Designing an antibody Fv against ThiS

The target is the thiamine biosynthesis protein ThiS from Alicyclobacillus: MRIRLNGKDVSLPDGMTLRDLVRQYELDGEPVAIERNGQIVDRQAFEAEVIQDGDVIEMVRFVGGG

The starting Fv, numbered sequentially along each chain: VH: QVQLQESGPGLVKPSETLSLTCTVSGGSVSSGKSYWGWIRQPPGKGLEWIGSIDSSGSTDYNPSLKSRVTISVDTSKNQFSLKMNSMTAADTAVYYCARAGPDDDDNPVIREIAIFDYWGQGTLVTVSS VL: QSALTQPPSVSGAPGQRVAISCTGSSAGSGGSSFIHWYQQLPRTAPKLLIYGNIFRASGVPDRFSGSQSGTSASLVITGLQPEDEADYFCQSSPFRPPNTVFGTGTKVTVL

A model of the two together, with the target as the first chain:
Amino acid sequence: MRIRLNGKDVSLPDGMTLRDLVRQYELDGEPVAIERNGQIVDRQAFEAEVIQDGDVIEMVRFVGGG
Amino acid sequence: QVQLQESGPGLVKPSETLSLTCTVSGGSVSSGKSYWGWIRQPPGKGLEWIGSIDSSGSTDYNPSLKSRVTISVDTSKNQFSLKMNSMTAADTAVYYCARAGPDDDDNPVIREIAIFDYWGQGTLVTVSS
Amino acid sequence: QSALTQPPSVSGAPGQRVAISCTGSSAGSGGSSFIHWYQQLPRTAPKLLIYGNIFRASGVPDRFSGSQSGTSASLVITGLQPEDEADYFCQSSPFRPPNTVFGTGTKVTVL
């Protein structure tokens, strides 16, 4: 499937979750947030949210906070 | 540990220019992609972001204040500064300097949002005749 | 630039739960902004409590938590303690400039 991630076109395997995306970029355990198609996704929902073809995803990491 | 300390005059006359300096210790104003900010708080009121500057000298300002604010960095003194022109009584406030945490070297796909995690103790600036 | 709206005050007895809402065009509406929360004890600088809607800053007790729904963000204090009596501010950080915007502030009173 093809998505737009942080303003760039990216090809991903079908069936990937948002949690799988975080792991692919080696950010598991990091303070990350995801906006999917204009909506912030609860961190608890990352495992259940299956990425769909044409999704527009913004993934950010927060720096600071200790 | 990074520490920030504001310095400057506590009293400014109306129409004059405020000049404040924040001295950084335990870190460098030029290290990483840190953001260095000024925030103020009128007595008994809320916080207002004035502006920020990054280590490259790029600035962002509050649109309501932009016409009279300049933020700059002096790397030789490990300081950043605020100038605010045309002071009025409405500008009486405690002025804080703050750091938004250092950016690490980025994965080019990942965006980072820096948060003000270190604050100076604040300095009261009174605008009075 | 519009401020984020917070209730002016909330109160509770020791051990109770209080919640502080943060609402505005850039808060919790399913946009590209995130909410941070600061505690300001009397006569002190603000201290970061919660960042990125839900993450606790280092050293912040578990009784402080943040959440965001599609309509607003909230700071929740459970097990309210006398030392929690302070002003609390939300702050929005959009993905894109121009603005860092602070909320109007909430005074928490412990009865």

All structures here are predicted, and every binding outcome is computed from them rather than measured.

1. Q: Where does heavy-chain I115->V stand relative to the reference, the starting design? A: Level with it in predicted binding. This CDR-H3 residue loses its packing against target F62 but keeps its backbone hydrogen bond with target V63. Heavy-chain D105 gains a salt bridge to target R61, which may compensate. The reference stays.

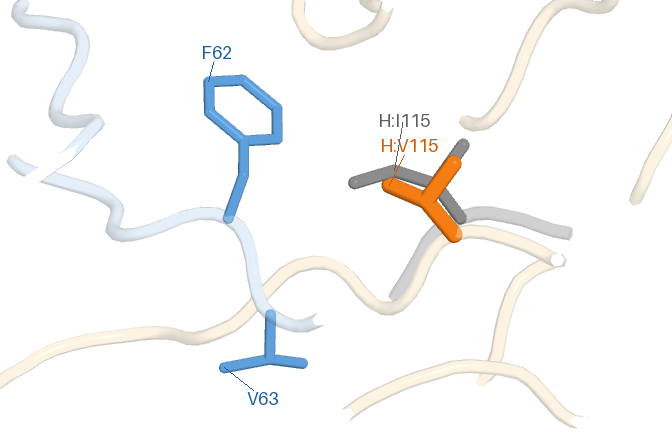
Heavy-chain I115->V, with the old side chain gray, the new one orange, and target F62 and V63 blue. Here and below, any dashes link polar atoms that lie close in one sampled model; only those that persist from model to model count as bonds in the text.

2. Q: Would you expect heavy-chain V109->G to destabilise the complex? A: No, predicted stability stays about the same. The CDR-H3 valine rests on target L5 and Y25 and makes a backbone hydrogen bond to target N6. Glycine holds no lasting contact, and light-chain F95 also leaves target E35, so these contacts appear dispensable. The reference stays.

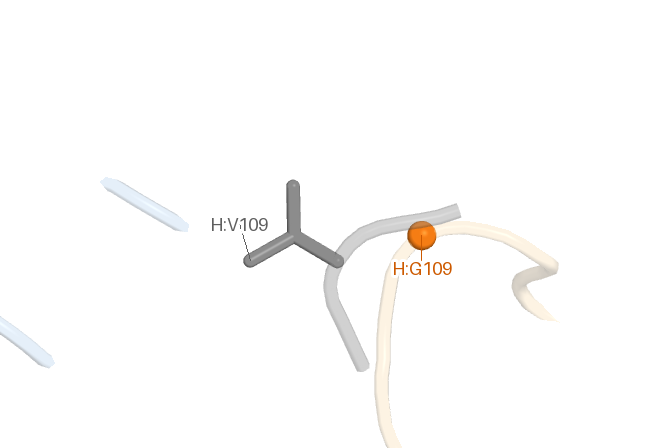
Heavy-chain V109->G, with the old binder laid onto the new pose.

3. Q: Say we engineer in light-chain S32->T. Gain, loss, or no real change? A: No real change is predicted. The CDR-L1 serine only grazes target E35, whereas threonine hydrogen-bonds to it and packs against both it and target I40. Extra contacts need not improve a design, and serine stays.

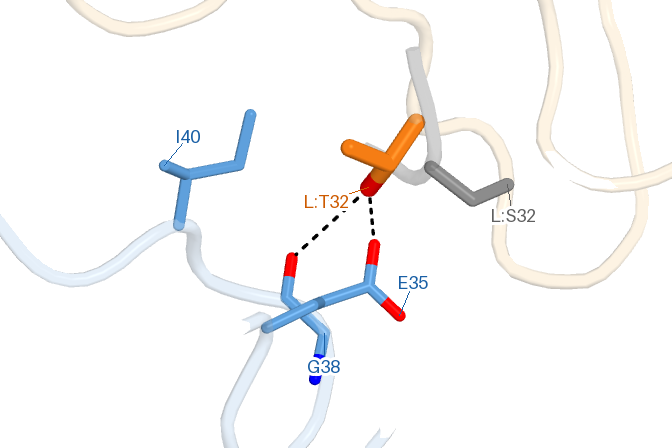
Light-chain S32->T beside target E35, G38 and I40.

4. Q: Could light-chain S58->D boost binding? A: No, predicted binding stays level. The CDR-L2 serine shares a backbone hydrogen bond with target G65 and lies against target G66. The variant cannot be placed reliably, so what aspartate does there is unknown. It is not kept.

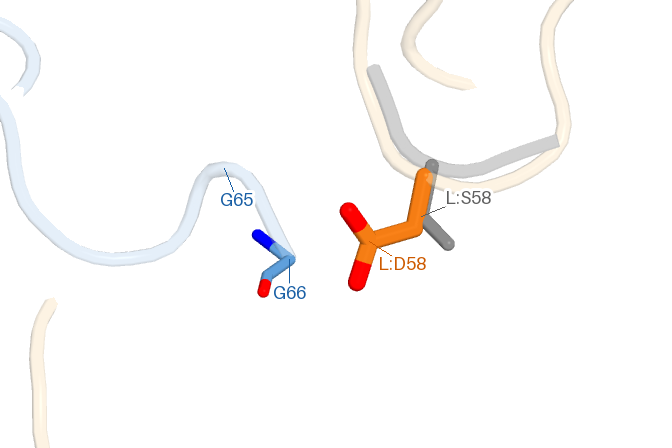
Light-chain S58->D beside target G65 and G66.

5. Q: Do heavy-chain G101->V, P102->G and D105->P weaken or strengthen binding? A: Neither; predicted binding is steady. Within CDR-H3, V101 packs against target V63, which glycine only brushed. Position 102 still grazes that residue, and 105 still has no stable contact. Heavy-chain I113 and I115 lose their backbone hydrogen bonds to target V63, perhaps cancelling the new packing. The reference stays.

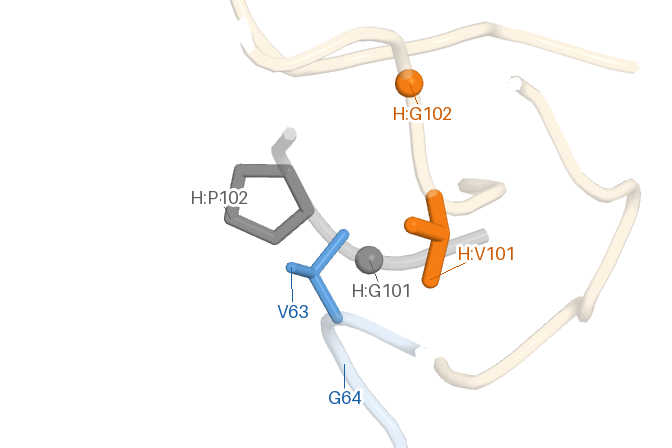
Heavy-chain G101->V and P102->G beside target V63 and G64.

6. Q: After heavy-chain G101->E, V109->F and I110->L, does the Fv bind more or less tightly? A: Apparently neither; modelled binding looks unchanged. Heavy-chain 101 still skims target V63 and G64. Phenylalanine keeps valine's contacts with target N6 and Y25 but loses L5, while leucine keeps target L27 and trades Y25 for R61. None is carried forward.

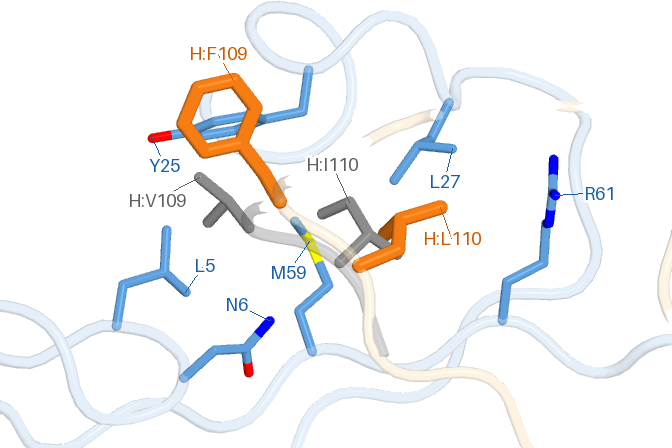
Heavy-chain I110->L and V109->F among target L5, N6, Y25, L27 and R61.

7. Q: Where do heavy-chain V109->G and D117->S with light-chain P97->G stand? A: Ahead of the reference in predicted binding. In CDR-H3, aspartate packed on target G64 and hydrogen-bonded to the backbone of target G65; serine bonds to the G64 backbone instead. Heavy-chain 109 again sheds its contacts, and light-chain 97, in CDR-L3, has no steady ones before or after. Heavy-chain D106 gains a salt bridge to target R61, and heavy-chain R111 shifts its packing from target N6 to V60. Light-chain F95 reaches target I40, while light-chain F34 leaves target V60. No single replacement can take the credit, and all three enter the new reference.

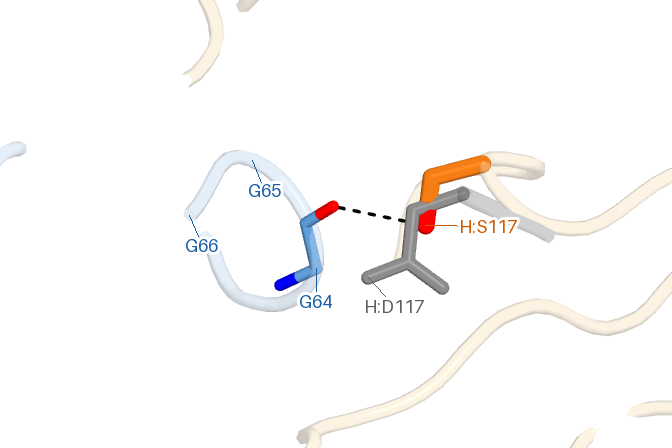
Heavy-chain D117->S beside target G64, G65 and G66.

8. Q: Would you expect heavy-chain G101->V and I115->V with light-chain S33->Q to destabilise the complex? A: Yes, a large destabilisation is predicted. In the reference, heavy-chain I115 holds target F62 and V63, heavy-chain G101 skims target V63 and G64, and light-chain S33 grazes target I40. The two larger side chains might crowd the interface, but the variant's pose is too uncertain to tell. The reference stays.

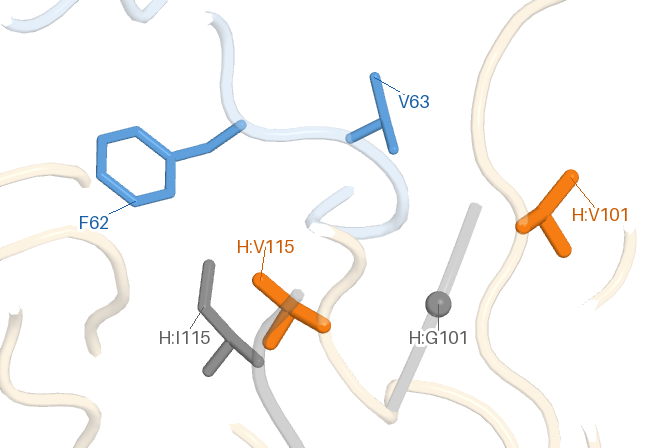
Heavy-chain I115->V and G101->V beside target F62 and V63.

9. Q: Say we introduce light-chain F95->L. Gain, loss, or no real change? A: A predicted gain. This CDR-L3 residue gives up target I40 but keeps E35, E58 and V60. Light-chain S32 gains a hydrogen bond to target E35, and light-chain F34 regains target V60. The smaller hydrophobic side chain may let CDR-L1 settle closer. This becomes the reference.

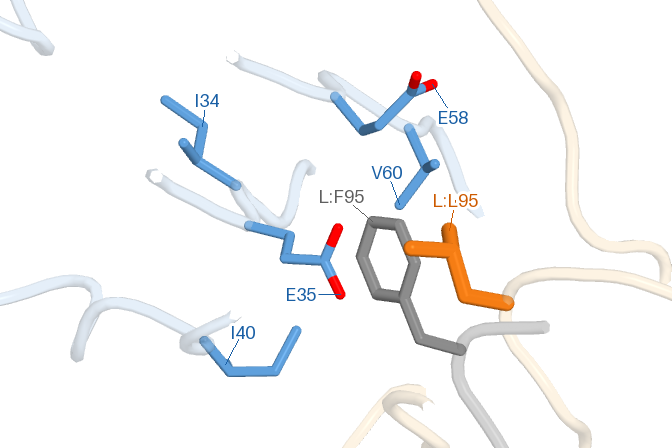
Light-chain F95->L among target E35, I40, E58 and V60.

10. Q: Could heavy-chain P102->I and R111->M with light-chain G52->W boost binding? A: No, predicted binding falls sharply. In the reference, heavy-chain P102 rests on target V63, and heavy-chain R111 salt-bridges target E58, packs on V60 and pairs with the R61 backbone. Methionine cannot form that salt bridge, and tryptophan may not fit where light-chain G52 skims target F62. Without a trustworthy pose, both explanations are tentative. The reference stays.

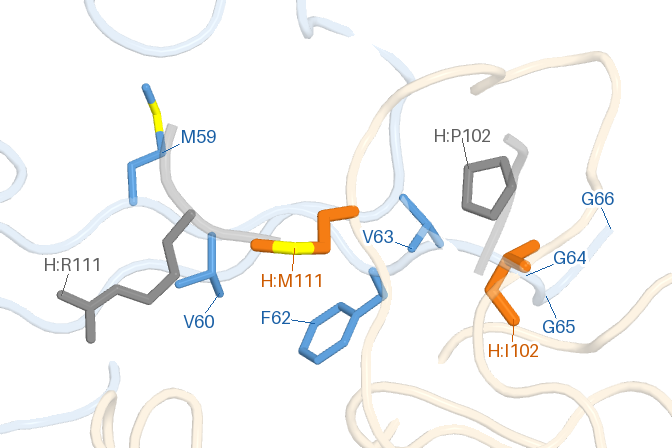
Heavy-chain R111->M and P102->I laid onto the earlier design's pose, near target V60, F62 and V63.

11. Q: Do heavy-chain I115->V and light-chain Y51->K and G52->L weaken or strengthen binding? A: They greatly weaken predicted binding. All three original residues touch target F62, the glycine only faintly, and the framework tyrosine also covers target P31 and G65. Putting a charge in place of that ring, with added bulk next door, plausibly spoils the fit, though no reliable pose confirms it. None is kept.

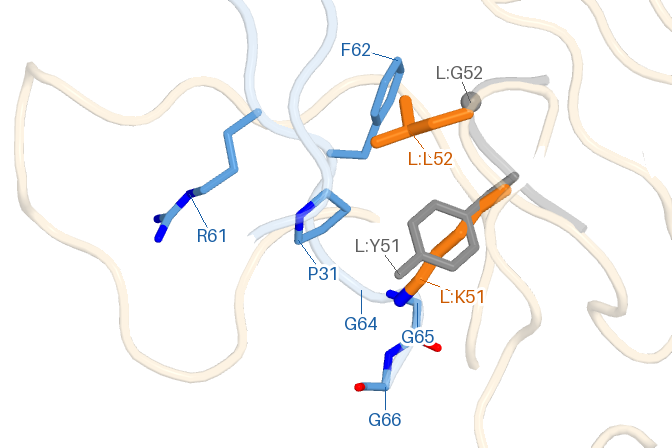
Light-chain Y51->K and G52->L laid onto the earlier design's pose, near target P31, F62 and G65.

12. Q: After heavy-chain I115->V alone, does the current reference bind more or less tightly? A: Apparently neither, by prediction. Valine again loses target F62 and keeps the backbone bond to target V63. This suggests that the losses in rounds 8 and 11 depend on the accompanying replacements. Isoleucine stays.

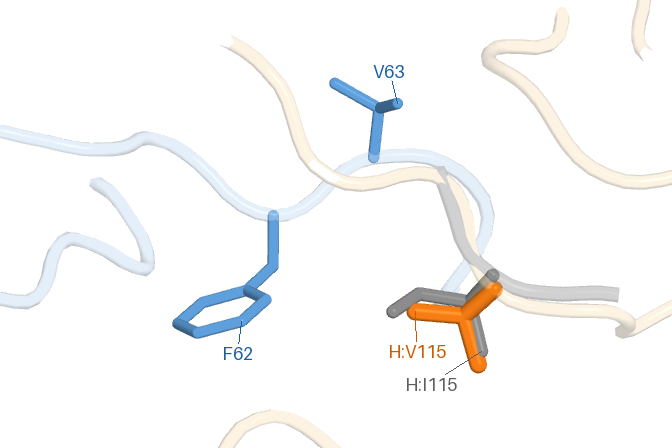
Heavy-chain I115->V beside target F62 and V63.

13. Q: Where does heavy-chain I110->L with light-chain S32->T and I54->V stand? A: Behind the reference in predicted binding. Heavy-chain I110 nestles against target L27, M59, V60 and R61, while leucine reaches only L27. In CDR-L2, valine loses isoleucine's contact with target R43. Threonine keeps serine's contacts and adds packing on target E35. Lost packing is a likely cause, though the replacements' effects cannot be separated. The reference stays.

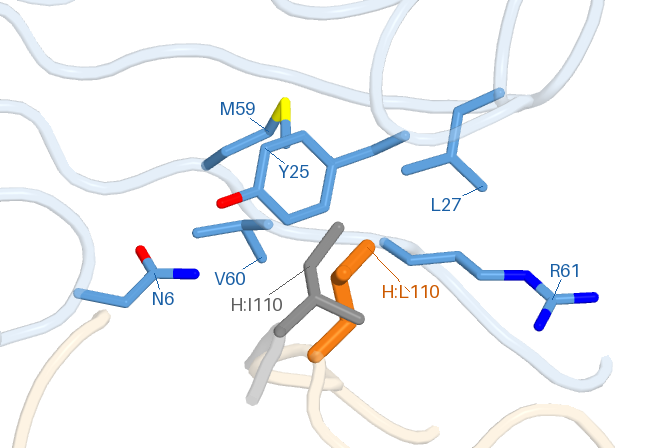
Heavy-chain I110->L among target L27, M59, V60 and R61.

14. Q: Would you expect light-chain F55->L to destabilise the complex? A: Yes, the predicted destabilisation is large. Both CDR-L2 side chains touch target P31, R43 and F62. Heavy-chain E112 even gains packing on target R61, and light-chain R96 gains packing and a salt bridge with target E58. The contacts do not explain the loss, though a flat ring may cover this surface better. Phenylalanine stays.

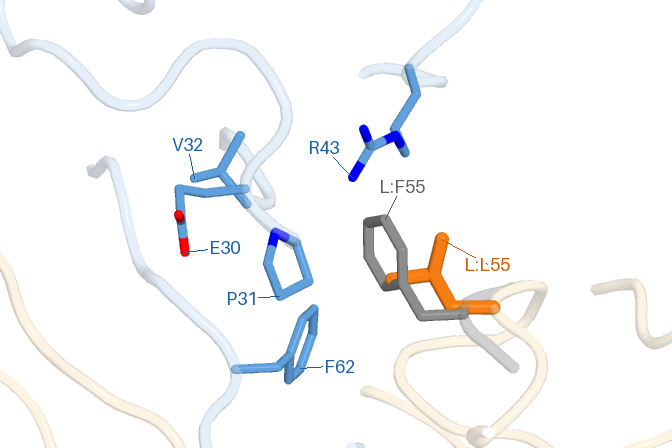
Light-chain F55->L among target P31, R43 and F62.

15. Q: Say we engineer in heavy-chain A114->F. Gain, loss, or no real change? A: A gain is predicted. The CDR-H3 alanine hardly reaches target V63, whereas phenylalanine packs against it, probably burying more hydrophobic surface. Heavy-chain P108 and E112 also gain packing on target R61. This becomes the reference.

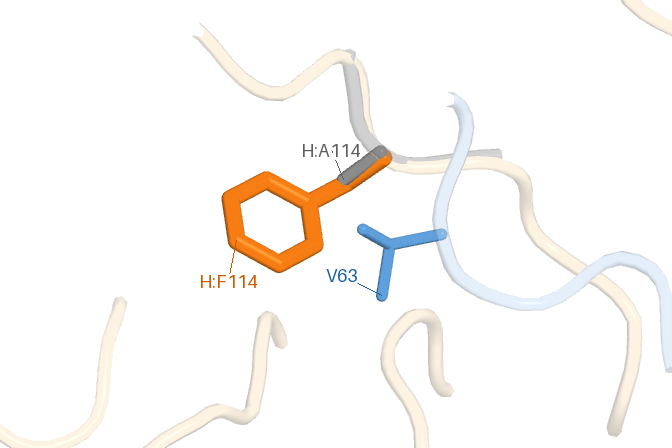
Heavy-chain A114->F beside target V63.

16. Q: Could heavy-chain G32->S and D105->P with light-chain S32->T boost binding? A: No, predicted binding drops steeply. Neither heavy-chain position, in CDR-H1 and CDR-H3 respectively, has a stable target contact before or after, and threonine keeps serine's hold on target E35 and I40. Heavy-chain K33 moves away from the like charge of target R61, which should help. The contacts leave this result unexplained, and the reference stays.

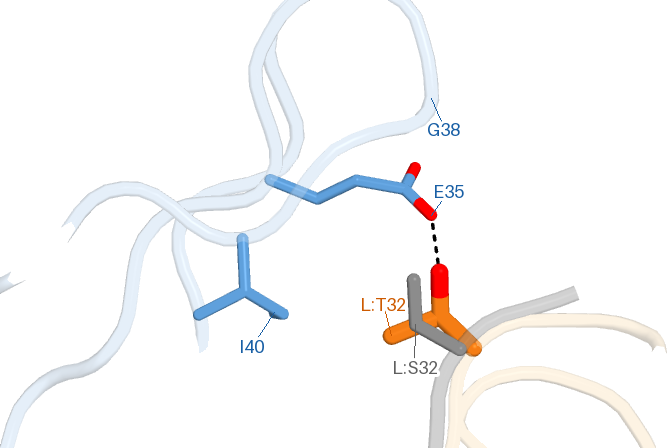
Light-chain S32->T beside target E35, G38 and I40.

17. Q: With phenylalanine now beside it, does heavy-chain I115->V weaken or strengthen binding? A: Neither; computed binding is steady. Isoleucine now makes only the backbone hydrogen bond with target V63, which valine preserves. The reference stays.

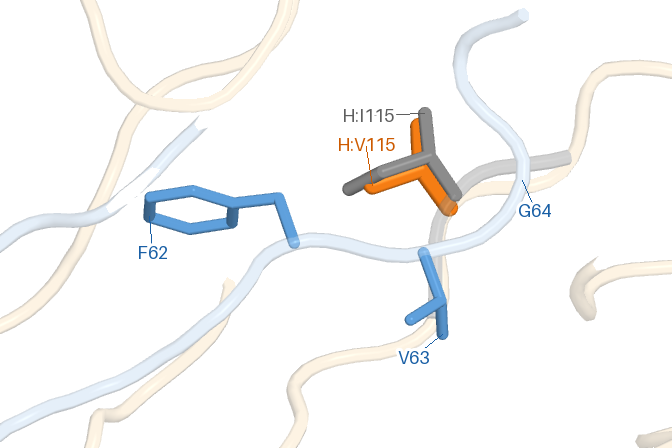
Heavy-chain I115->V beside target F62, V63 and G64.

The best design comes from round 15 and is predicted to bind far better than the start. It carries heavy-chain V109->G, A114->F and D117->S with light-chain F95->L and P97->G: VH: QVQLQESGPGLVKPSETLSLTCTVSGGSVSSGKSYWGWIRQPPGKGLEWIGSIDSSGSTDYNPSLKSRVTISVDTSKNQFSLKMNSMTAADTAVYYCARAGPDDDDNPGIREIFIFSYWGQGTLVTVSS VL: QSALTQPPSVSGAPGQRVAISCTGSSAGSGGSSFIHWYQQLPRTAPKLLIYGNIFRASGVPDRFSGSQSGTSASLVITGLQPEDEADYFCQSSPLRGPNTVFGTGTKVTVL

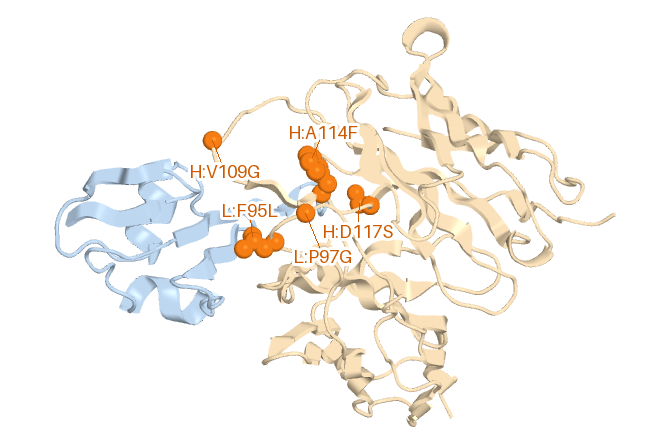
The final complex, with the target pale blue, the binder pale orange, and side chains that differ from the start as orange spheres.

The predictions favor a CDR-H3 that pairs with the target's strand, using the backbones of heavy-chain R111, I113 and I115 to hydrogen-bond with target R61 and V63. Complementary charges flank this pairing: heavy-chain R111 meets target E58, and heavy-chain D106 and E112 meet target R61. Heavy-chain I110 supplies broad hydrophobic packing, and phenylalanine suits heavy-chain 114 better than alanine. Heavy-chain 109 is tolerant, and 115 accepts isoleucine or valine.

On the light chain, the predictions favor rings around target F62, supplied by F34, H36, Y51 and F55, with the clearest evidence for F55. Leucine is preferred to phenylalanine at light-chain 95, near target V60, and serine suffices at light-chain 32 to hydrogen-bond with target E35.

They argue against leucine at light-chain 55. Less certainly, because these replacements come in groups, they also argue against removing the charge of heavy-chain R111 or the ring of light-chain Y51, enlarging light-chain G52, and giving up packing at heavy-chain I110 and light-chain I54.